# Variants of a nanobody designed against DOPA 4,5-dioxygenase

Target, DOPA 4,5-dioxygenase: MTGFDEIAIQGFHAHVYYDAATLEQARALCEEAARRFPLQMGRMHQKPVGPHPDWSCQLAFAPEVFADLVPWLALHRGGLVVFIHPQTGDELVDHRDRAIWMGAVRPLDLTCLM

Starting nanobody (numbered sequentially, not by an antibody scheme): QVQLVESGGGLVQAGGSLRLSCAASGSTSGISHMGWYRQAPGKQRELVAAISVEGITYYADSVKGRFTISRGNAKNTVYLQMNSLSVEDTAVYYCAALVFLTDDDTGYLRLNIYWGQGTQVTVSS

Modelled complex:
């Protein structure tokens, strides 16, 4: 019954978390990522938005970029937490069940995805 | 929706050159990047080159120095100049457009990727 059915991945988000003390470190990381890889950098939020418990900046990228970007983030994030999830068309499941965390697991507020 | 029309593929001898073109039409205002990806038989599709609306270019290591991506002036057309081709460049080349939709209140981005039908590039030895 429980096979490994294929689910199409349209893209990924990586959310770089920070606070007031680490905002500039996070900006430098995200801006350098956008220079190196074909991704879109979102706003540097200075409040929790959506399901995210911390301030964050979103990086959106195609699946073909994952193998280059994700190791680079692992090497250069320093102490910043990074939350990565696929985009499959099911936002709740993508955040709840398909999360990849670097550094720490943070409590998401999933009610905004329902 | 975004439609992508590729042209310029074909058969070329090793050491030769080809130029690929891709034109985007339809709802193109949200395109942030256009580029080329390729898939050889039995391999995963890989990024070859991309260019942002700001003109920032991206290349796979395997094509740096040989391939050049460019945009048409004020147009939704991109070109890939491929020089010094080798048999390892044989693949189906797909044009892709990355379209990001931003929620003005939160700044969230949603990625949609539009793909062309692909054009075959075959490099003979």
């Amino acid at each position: 019954m429980t096979g490994f059915d294929e689910i199409a991945i349209q893209g990924f988000h990586a959310h770089v978390y920070y606070d007031a003390a680490t905002l500039e470190q996070a900006r430098a990381l995200c801006e350098e990522a956008a220079r190196r890889f074909p991704l879109q950098m979102g706003r540097m939020h200075q409040k929790p938005v959506g399901p995210h418990p911390d301030w964050s900046c979103q990086l959106a990228f195609a699946p073909e970029v994952f193998a280059d970007l994700v190791p680079w983030l692992a090497l250069h994030r320093g102490g910043l937490v990074v939350f990565i999830h696929p985009q499959t068309g099911d936002e709740l499941v993508d955040h709840r069940d398909r999360a990849i965390w670097m550094g720490a697991v943070r409590p998401l507020d999933l009610t905004c995805l329902m | 929706q975004v439609q992508l029309v590729e042209s310029g593929g074909g058969l070329v001898q090793a050491g030769g050159s080809l130029r690929l073109s891709c034109a985007a039409s339809g709802s193109t205002s949200g395109i942030s990047h256009m580029g080329w990806y390729r898939q050889a038989p039995g391999k995963q599709r890989e990024l070859v080159a991309a260019i942002s609306v700001e003109g920032i270019t991206y290349y796979a290591d395997s094509v740096k120095g040989r391939f050049t991506i460019s945009r048409g002036n004020a147009k939704n057309t991109v070109y890939l100049q491929m020089n010094s081709l080798s048999v390892e460049d044989t693949a189906v080349y797909y044009c892709a457009a990355l379209v990001f939709l931003t929620d003005d209140d939160t700044g969230y981005l949603r990625l949609n990727i539009y793909w062309g039908q692909g054009t075959q590039v075959t490099v003979s030895s």

All structures described here, and all gains, losses and neutral effects, were computed rather than measured.

Step 1. Changing Tyr58 to Arg in CDR2 gave a large predicted loss against the starting nanobody, the first reference. The tyrosine had rested against target Arg36, Phe37 and Pro38 and hydrogen-bonded to the backbone of target Ala34. The variant could not be placed reliably, but losing the ring and adding positive charge near target Arg36 were plausible costs.

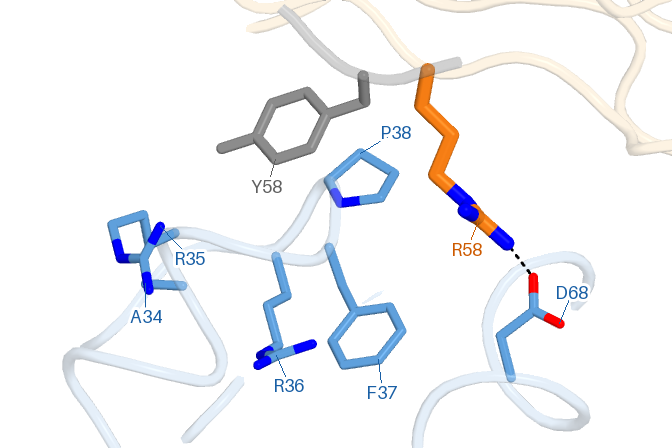
Tyr58 to Arg beside target Ala34 to Pro38 and Asp68, with the old side chain gray, the new one orange and target residues blue. These views use one predicted model apiece and draw its polar contacts as dashes; the text counts only contacts that most of the models share.

Step 2. Tyr58 to Asp was computed to be strongly unfavorable. No dependable binding pose emerged. Because a negative charge also fared badly, the likelier problem was the loss of a broad, largely nonpolar surface against target Phe37 and Pro38.

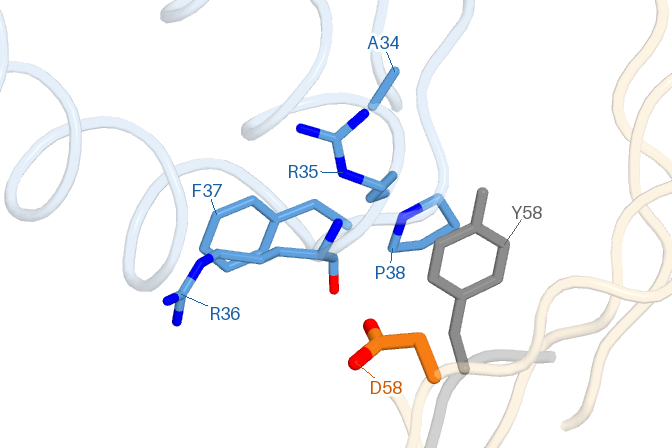
Tyr58 to Asp, with target Ala34 to Pro38.

Step 3. With Tyr58 to Val, the nanobody was predicted to bind more weakly. Its placement was again uncertain, although the penalty was smaller than with either charged residue. Valine may have suited target Phe37 and Pro38 chemically while lacking the reach of a ring.

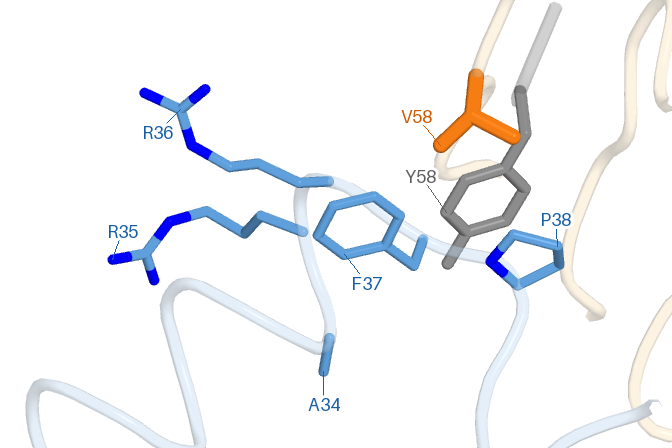
Tyr58 to Val, with target Ala34 to Pro38.

Step 4. Gly107 to Ser and Tyr108 to Leu, both in CDR3, were together computed to be neutral. Ser107, like the glycine, only grazed target Arg43 and His45, and it also brushed Gln58. Tyr108 had contacted target His15 and His52, hydrogen-bonding to the latter, whereas Leu108 just reached target Gln58. The histidine contacts therefore seemed dispensable. Neither edit was kept.

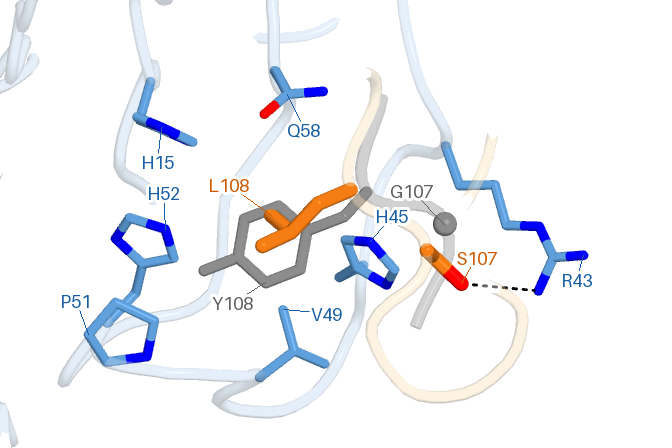
Gly107 to Ser and Tyr108 to Leu, near target His15, Arg43, His45, His52 and Gln58.

Step 5. Combining His33 to Ala in CDR1 with Phe100 to Met in CDR3 produced a large predicted loss. His33 had lain against target Pro38, and Phe100 against target Gln40 and Ala60. Two rings left the interface at once and no reliable complex was obtained, so the loss could not be assigned to either edit.

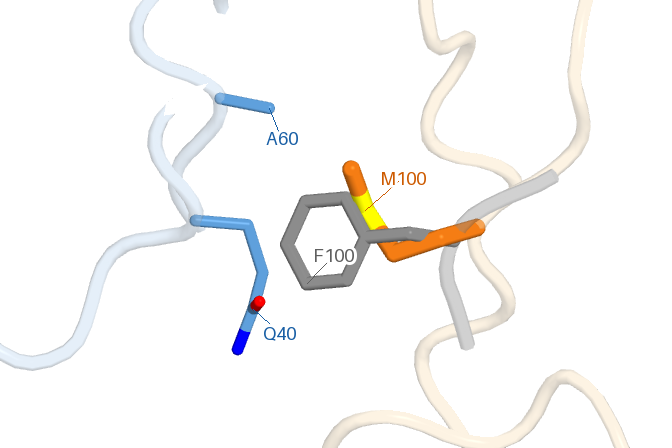
Phe100 to Met, with target Gln40 and Ala60.

Step 6. The Tyr58 to Glu variant was predicted to bind much more weakly. It too lacked a trustworthy pose. Although longer than aspartate, glutamate apparently could not replace the ring against target Arg36, Phe37 and Pro38, even with a charge complementary to the arginine.

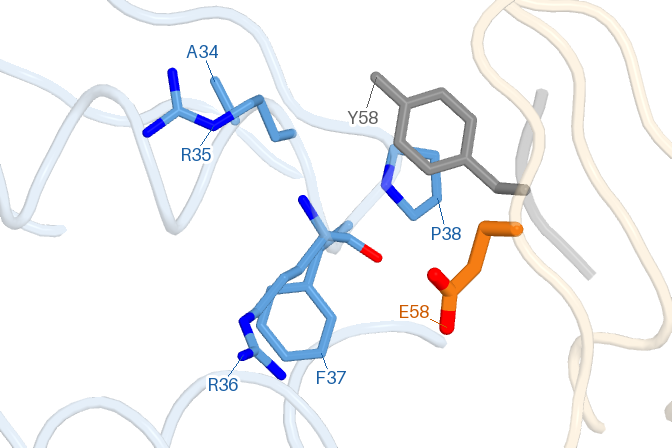
Tyr58 to Glu, with target Ala34 to Pro38.

Step 7. Leu111 to Tyr in CDR3 was computed to be highly unfavorable. The leucine had made a hydrophobic contact with target Phe61. A larger, rigid ring may not have fitted there, though the modelled complex was too uncertain to show this.

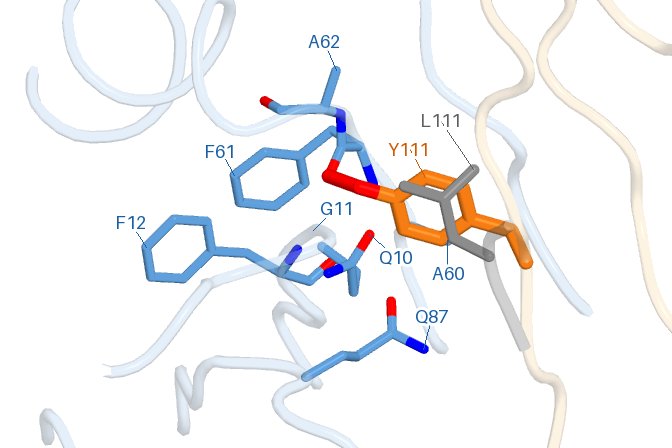
Leu111 to Tyr, near target Phe12, Ala60, Phe61 and Ala62.

Step 8. Leu109 to Ile in CDR3 gave a predicted gain. Isoleucine kept the hydrogen bonds from its backbone to target His13 and Gln58 and the packing against Gln40, Gln58 and Ala60, but no longer met Gly42. Nearby, binder Phe100 reached target Leu39, the binder's Gly107 backbone bonded to target Gln58, and binder Tyr108 exchanged target His15 for Glu91. Branching closer to the main chain may have settled the loop against the target's strands. This variant became the reference.

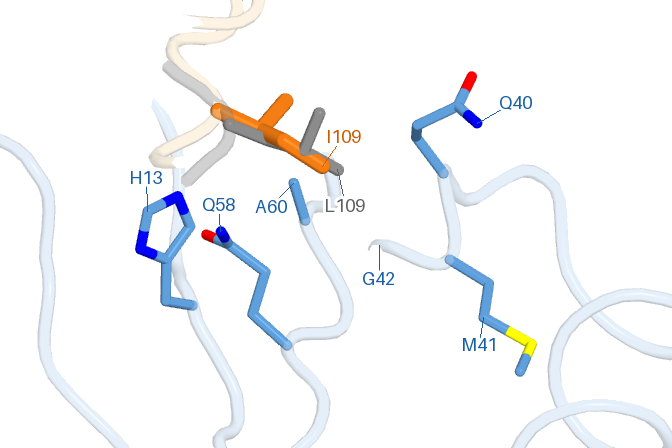
Leu109 to Ile, among target His13, Gln40, Gly42, Gln58 and Ala60.

Step 9. Phe100 to Met, now made alone, was computed to be unfavorable. The ring had spanned target Leu39, Gln40 and Ala60, whereas methionine met only Gln40. Binder His33 gained target Leu39, but binder Gly107 lost its bond to target Gln58, and Leu111 its contact with target Ala62. A flexible chain seemed to cover this patch less well than a flat ring.

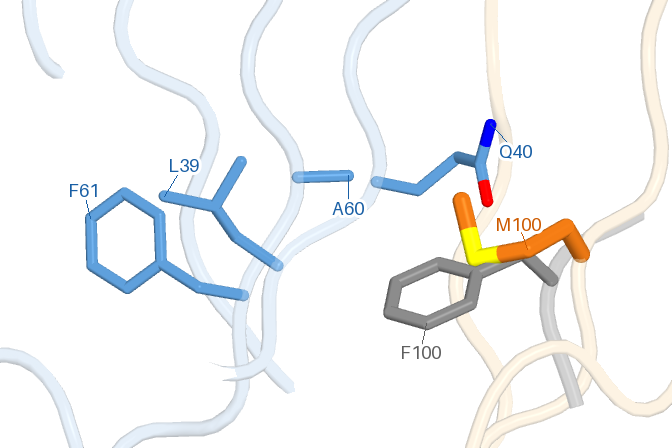
Phe100 to Met, with target Leu39, Gln40, Ala60 and Phe61.

Step 10. Thr106 to Phe with Leu111 to Gln, both in CDR3, led to a predicted loss. Thr106 had only skimmed target His45, while Phe106 reached target Gly50 and Cys112. Leu111 had lain against target Phe61 and Ala62; Gln111 met Ala60 and Phe61 and hydrogen-bonded to the Phe61 backbone. Binder Tyr108 returned from target Glu91 to His15 and His52, and binder Gly107 lost its bond to target Gln58. The new contacts apparently did not repay the rearrangement, but neither edit could be singled out.

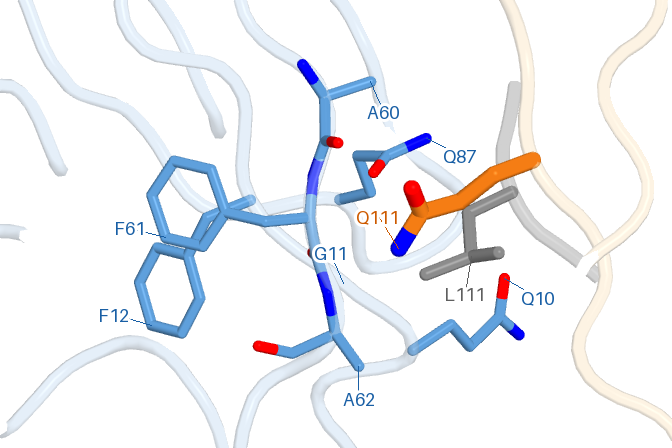
Leu111 to Gln, near target Phe12, Ala60, Phe61 and Ala62.

Step 11. Thr106 to Ser left predicted binding essentially unchanged. Both residues made only glancing contact with target His45, suggesting that the threonine methyl group contributed little. The reference kept threonine.

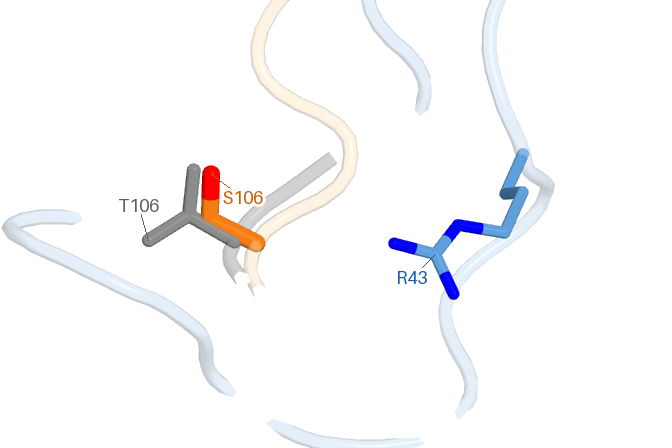
Thr106 to Ser, with target Arg43.

Step 12. With Ile109 to Pro, the nanobody was predicted to bind far more weakly. Proline retained the backbone hydrogen bond to target Gln58 but lost that to His13, along with the packing against Gln40, Gln58 and Ala60. The pose shifted, bringing binder Ser32 into a hydrogen bond with target Gln40 and taking binder Phe100 off target Leu39. Proline has no amide hydrogen and restricts the main chain, which probably made it a poor fit where the backbone itself engaged the target.

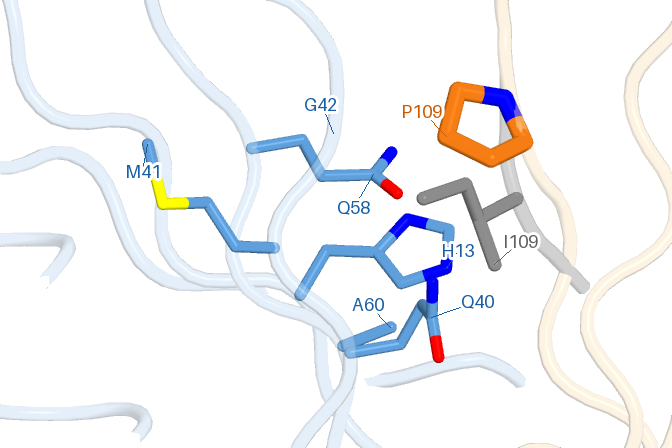
Ile109 to Pro, among target His13, Gln40, Gln58 and Ala60.

Step 13. Ala50 to Leu in CDR2 was computed to be neutral. Either residue touched target Pro38, but with leucine, binder Arg45, Leu47 and Ile113 lost their packing against target Glu64, Pro38 and Ala62, respectively. Any benefit of the added bulk may have been offset by these losses, and the edit was not retained.

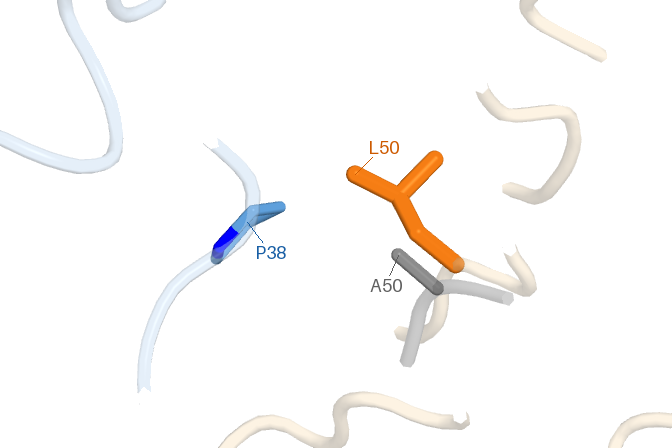
Ala50 to Leu, with target Pro38.

Step 14. Tyr108 to Asp was computed to be favorable. In the reference, the tyrosine lay against target His13 and Glu91. Aspartate instead hydrogen-bonded to target Gln58, which lost its bond to the binder's Gly107 backbone. The new bond may have been the better one, but the carboxylate also sat near the like charge of target Glu91, so the contacts explained the gain only in part. The edit was carried into a new reference.

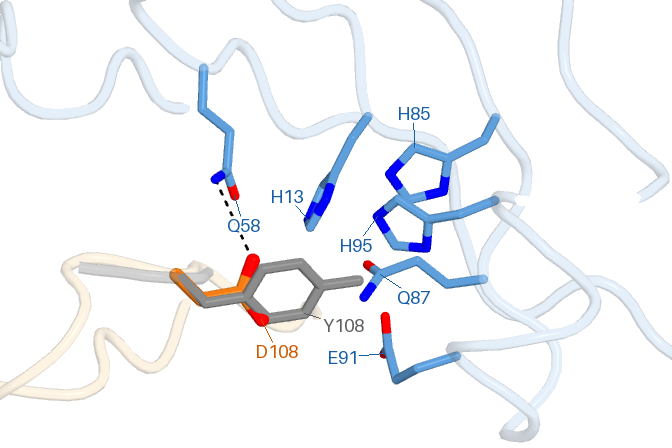
Tyr108 to Asp, near target His13, Gln58, Gln87 and Glu91.

Step 15. His33 to Tyr together with Arg110 to Asn produced no appreciable predicted change. Tyr33 kept the contact with target Pro38 and added a hydrogen bond to the Leu39 backbone. In CDR3, Asn110 replaced a salt bridge to target Glu91 with a hydrogen bond to Gln87. Among other shifts, binder Tyr58 left target Ala34 and Arg36 and bonded to Asp68. The edits may have been individually neutral or may have cancelled, and neither was kept.

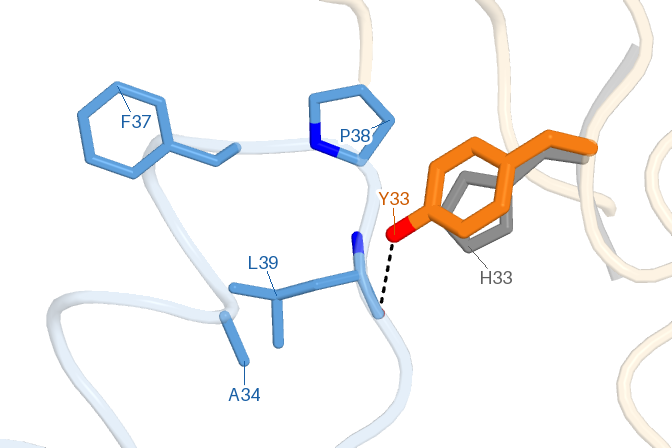
His33 to Tyr, with target Ala34, Phe37, Pro38 and Leu39.

Step 16. The variant carrying Ile56 to Trp in CDR2 and Asn112 to Ile in CDR3 was predicted to bind more tightly. Ile56 had scarcely reached target Arg35, whereas tryptophan lay against it, a common pairing for an indole ring. Binder Tyr58 again traded target Ala34 and Arg36 for a hydrogen bond to Asp68. Binder position 112 had no consistent target contact before or after. The contacts thus pointed to Trp56, but an indirect effect of Ile112 could not be excluded. Both edits entered the reference.

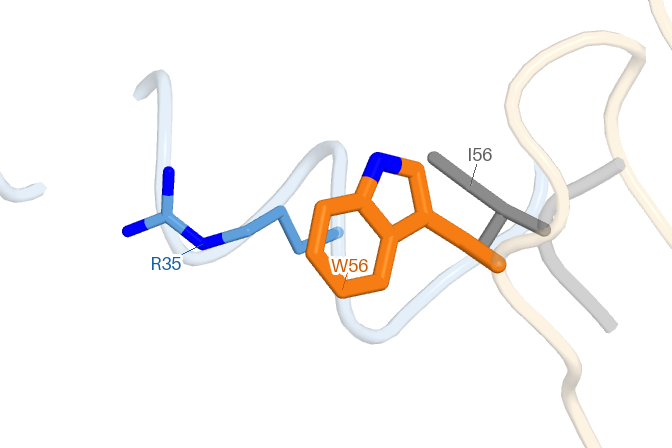
Ile56 to Trp, with target Arg35.

Step 17. Tyr58 to Phe was computed to make little difference. Phenylalanine preserved the packing against target Phe37, Pro38 and Asp68 and gave up only the hydrogen bond to Asp68. Alongside the earlier Arg, Asp, Val and Glu variants, this suggested that the ring mattered much more than the hydroxyl. Tyrosine stayed in the reference.

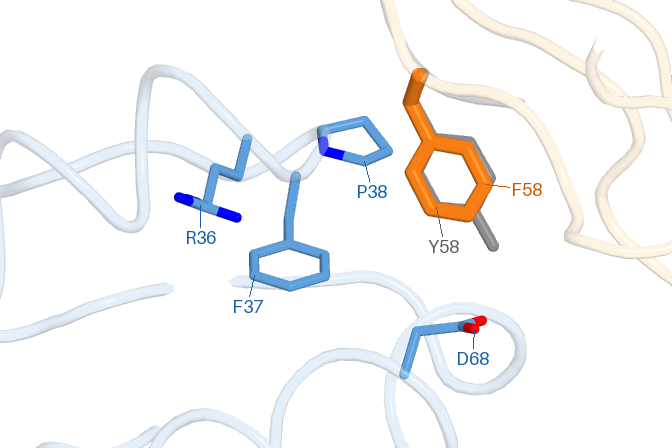
Tyr58 to Phe, with target Arg36, Phe37, Pro38 and Asp68.

Step 18. Trp56 to Gln resulted in a predicted loss. Packing against target Arg35 gave way to a hydrogen bond with its backbone, and binder Tyr58 dropped its bond to target Asp68 and returned to Ala34 and Arg36. Because binder Ile112 was still present, this supported a contribution from the tryptophan itself, probably through its broad surface.

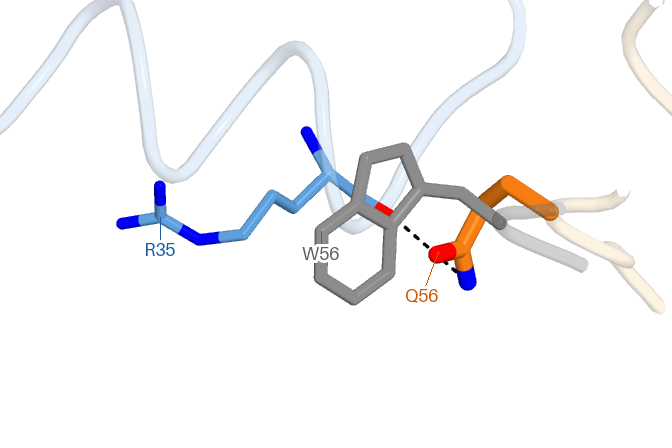
Trp56 to Gln, with target Arg35.

Step 19. Ser32 to His in CDR1, paired with Phe100 to Val, was computed to be strongly unfavorable. His32 leaned on and hydrogen-bonded to target Gln40, which serine had hardly touched. Val100 kept target Gln40 but lost Leu39 and Ala60. Binder Tyr58 and Asp108 also lost their bonds to target Asp68 and Gln58, respectively. Removal of the ring was a likely contributor, given step 9, although the two edits were not separated.

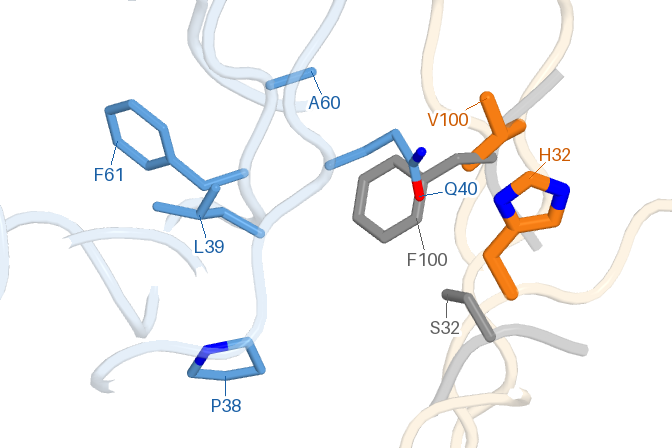
Ser32 to His and Phe100 to Val, with target Pro38, Leu39, Gln40, Ala60 and Phe61.

The best design was the reference from step 16, carrying Ile56 to Trp, Tyr108 to Asp, Leu109 to Ile and Asn112 to Ile. It was predicted to bind far more tightly than the starting nanobody, and its interface was modelled with confidence.

Final nanobody: QVQLVESGGGLVQAGGSLRLSCAASGSTSGISHMGWYRQAPGKQRELVAAISVEGWTYYADSVKGRFTISRGNAKNTVYLQMNSLSVEDTAVYYCAALVFLTDDDTGDIRLIIYWGQGTQVTVSS

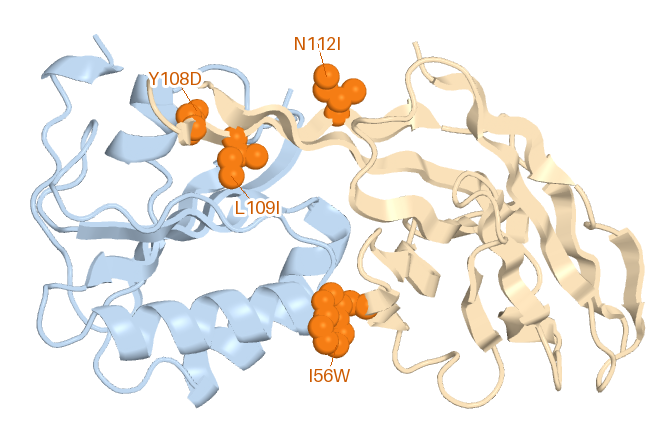
The final complex, with the target pale blue, the nanobody pale orange and side chains that differ from the start as orange spheres.

Overall, the predictions favored aromatic side chains along the target segment from Arg35 to Gln40: Trp at binder position 56 against Arg35, Tyr or Phe at 58 against Phe37 and Pro38, and Phe at 100 across Leu39, Gln40 and nearby Ala60. Binder His33, Leu47 and Ala50 also surrounded target Pro38. In the nanobody framework, Tyr37 touched target Glu64 and Arg45 formed a salt bridge with it, though neither was varied.

Against the target's strands, the predictions favored Ile at binder position 109, its backbone bonded to target His13 and Gln58, with Asp at 108 and Leu at 111. They disfavored charged residues or valine at binder position 58, glutamine at 56, loss of the ring at 100, proline at 109 and tyrosine at 111. New hydrogen bonds alone were a poor guide, since several appeared in variants predicted to bind no more tightly, or more weakly, than the reference.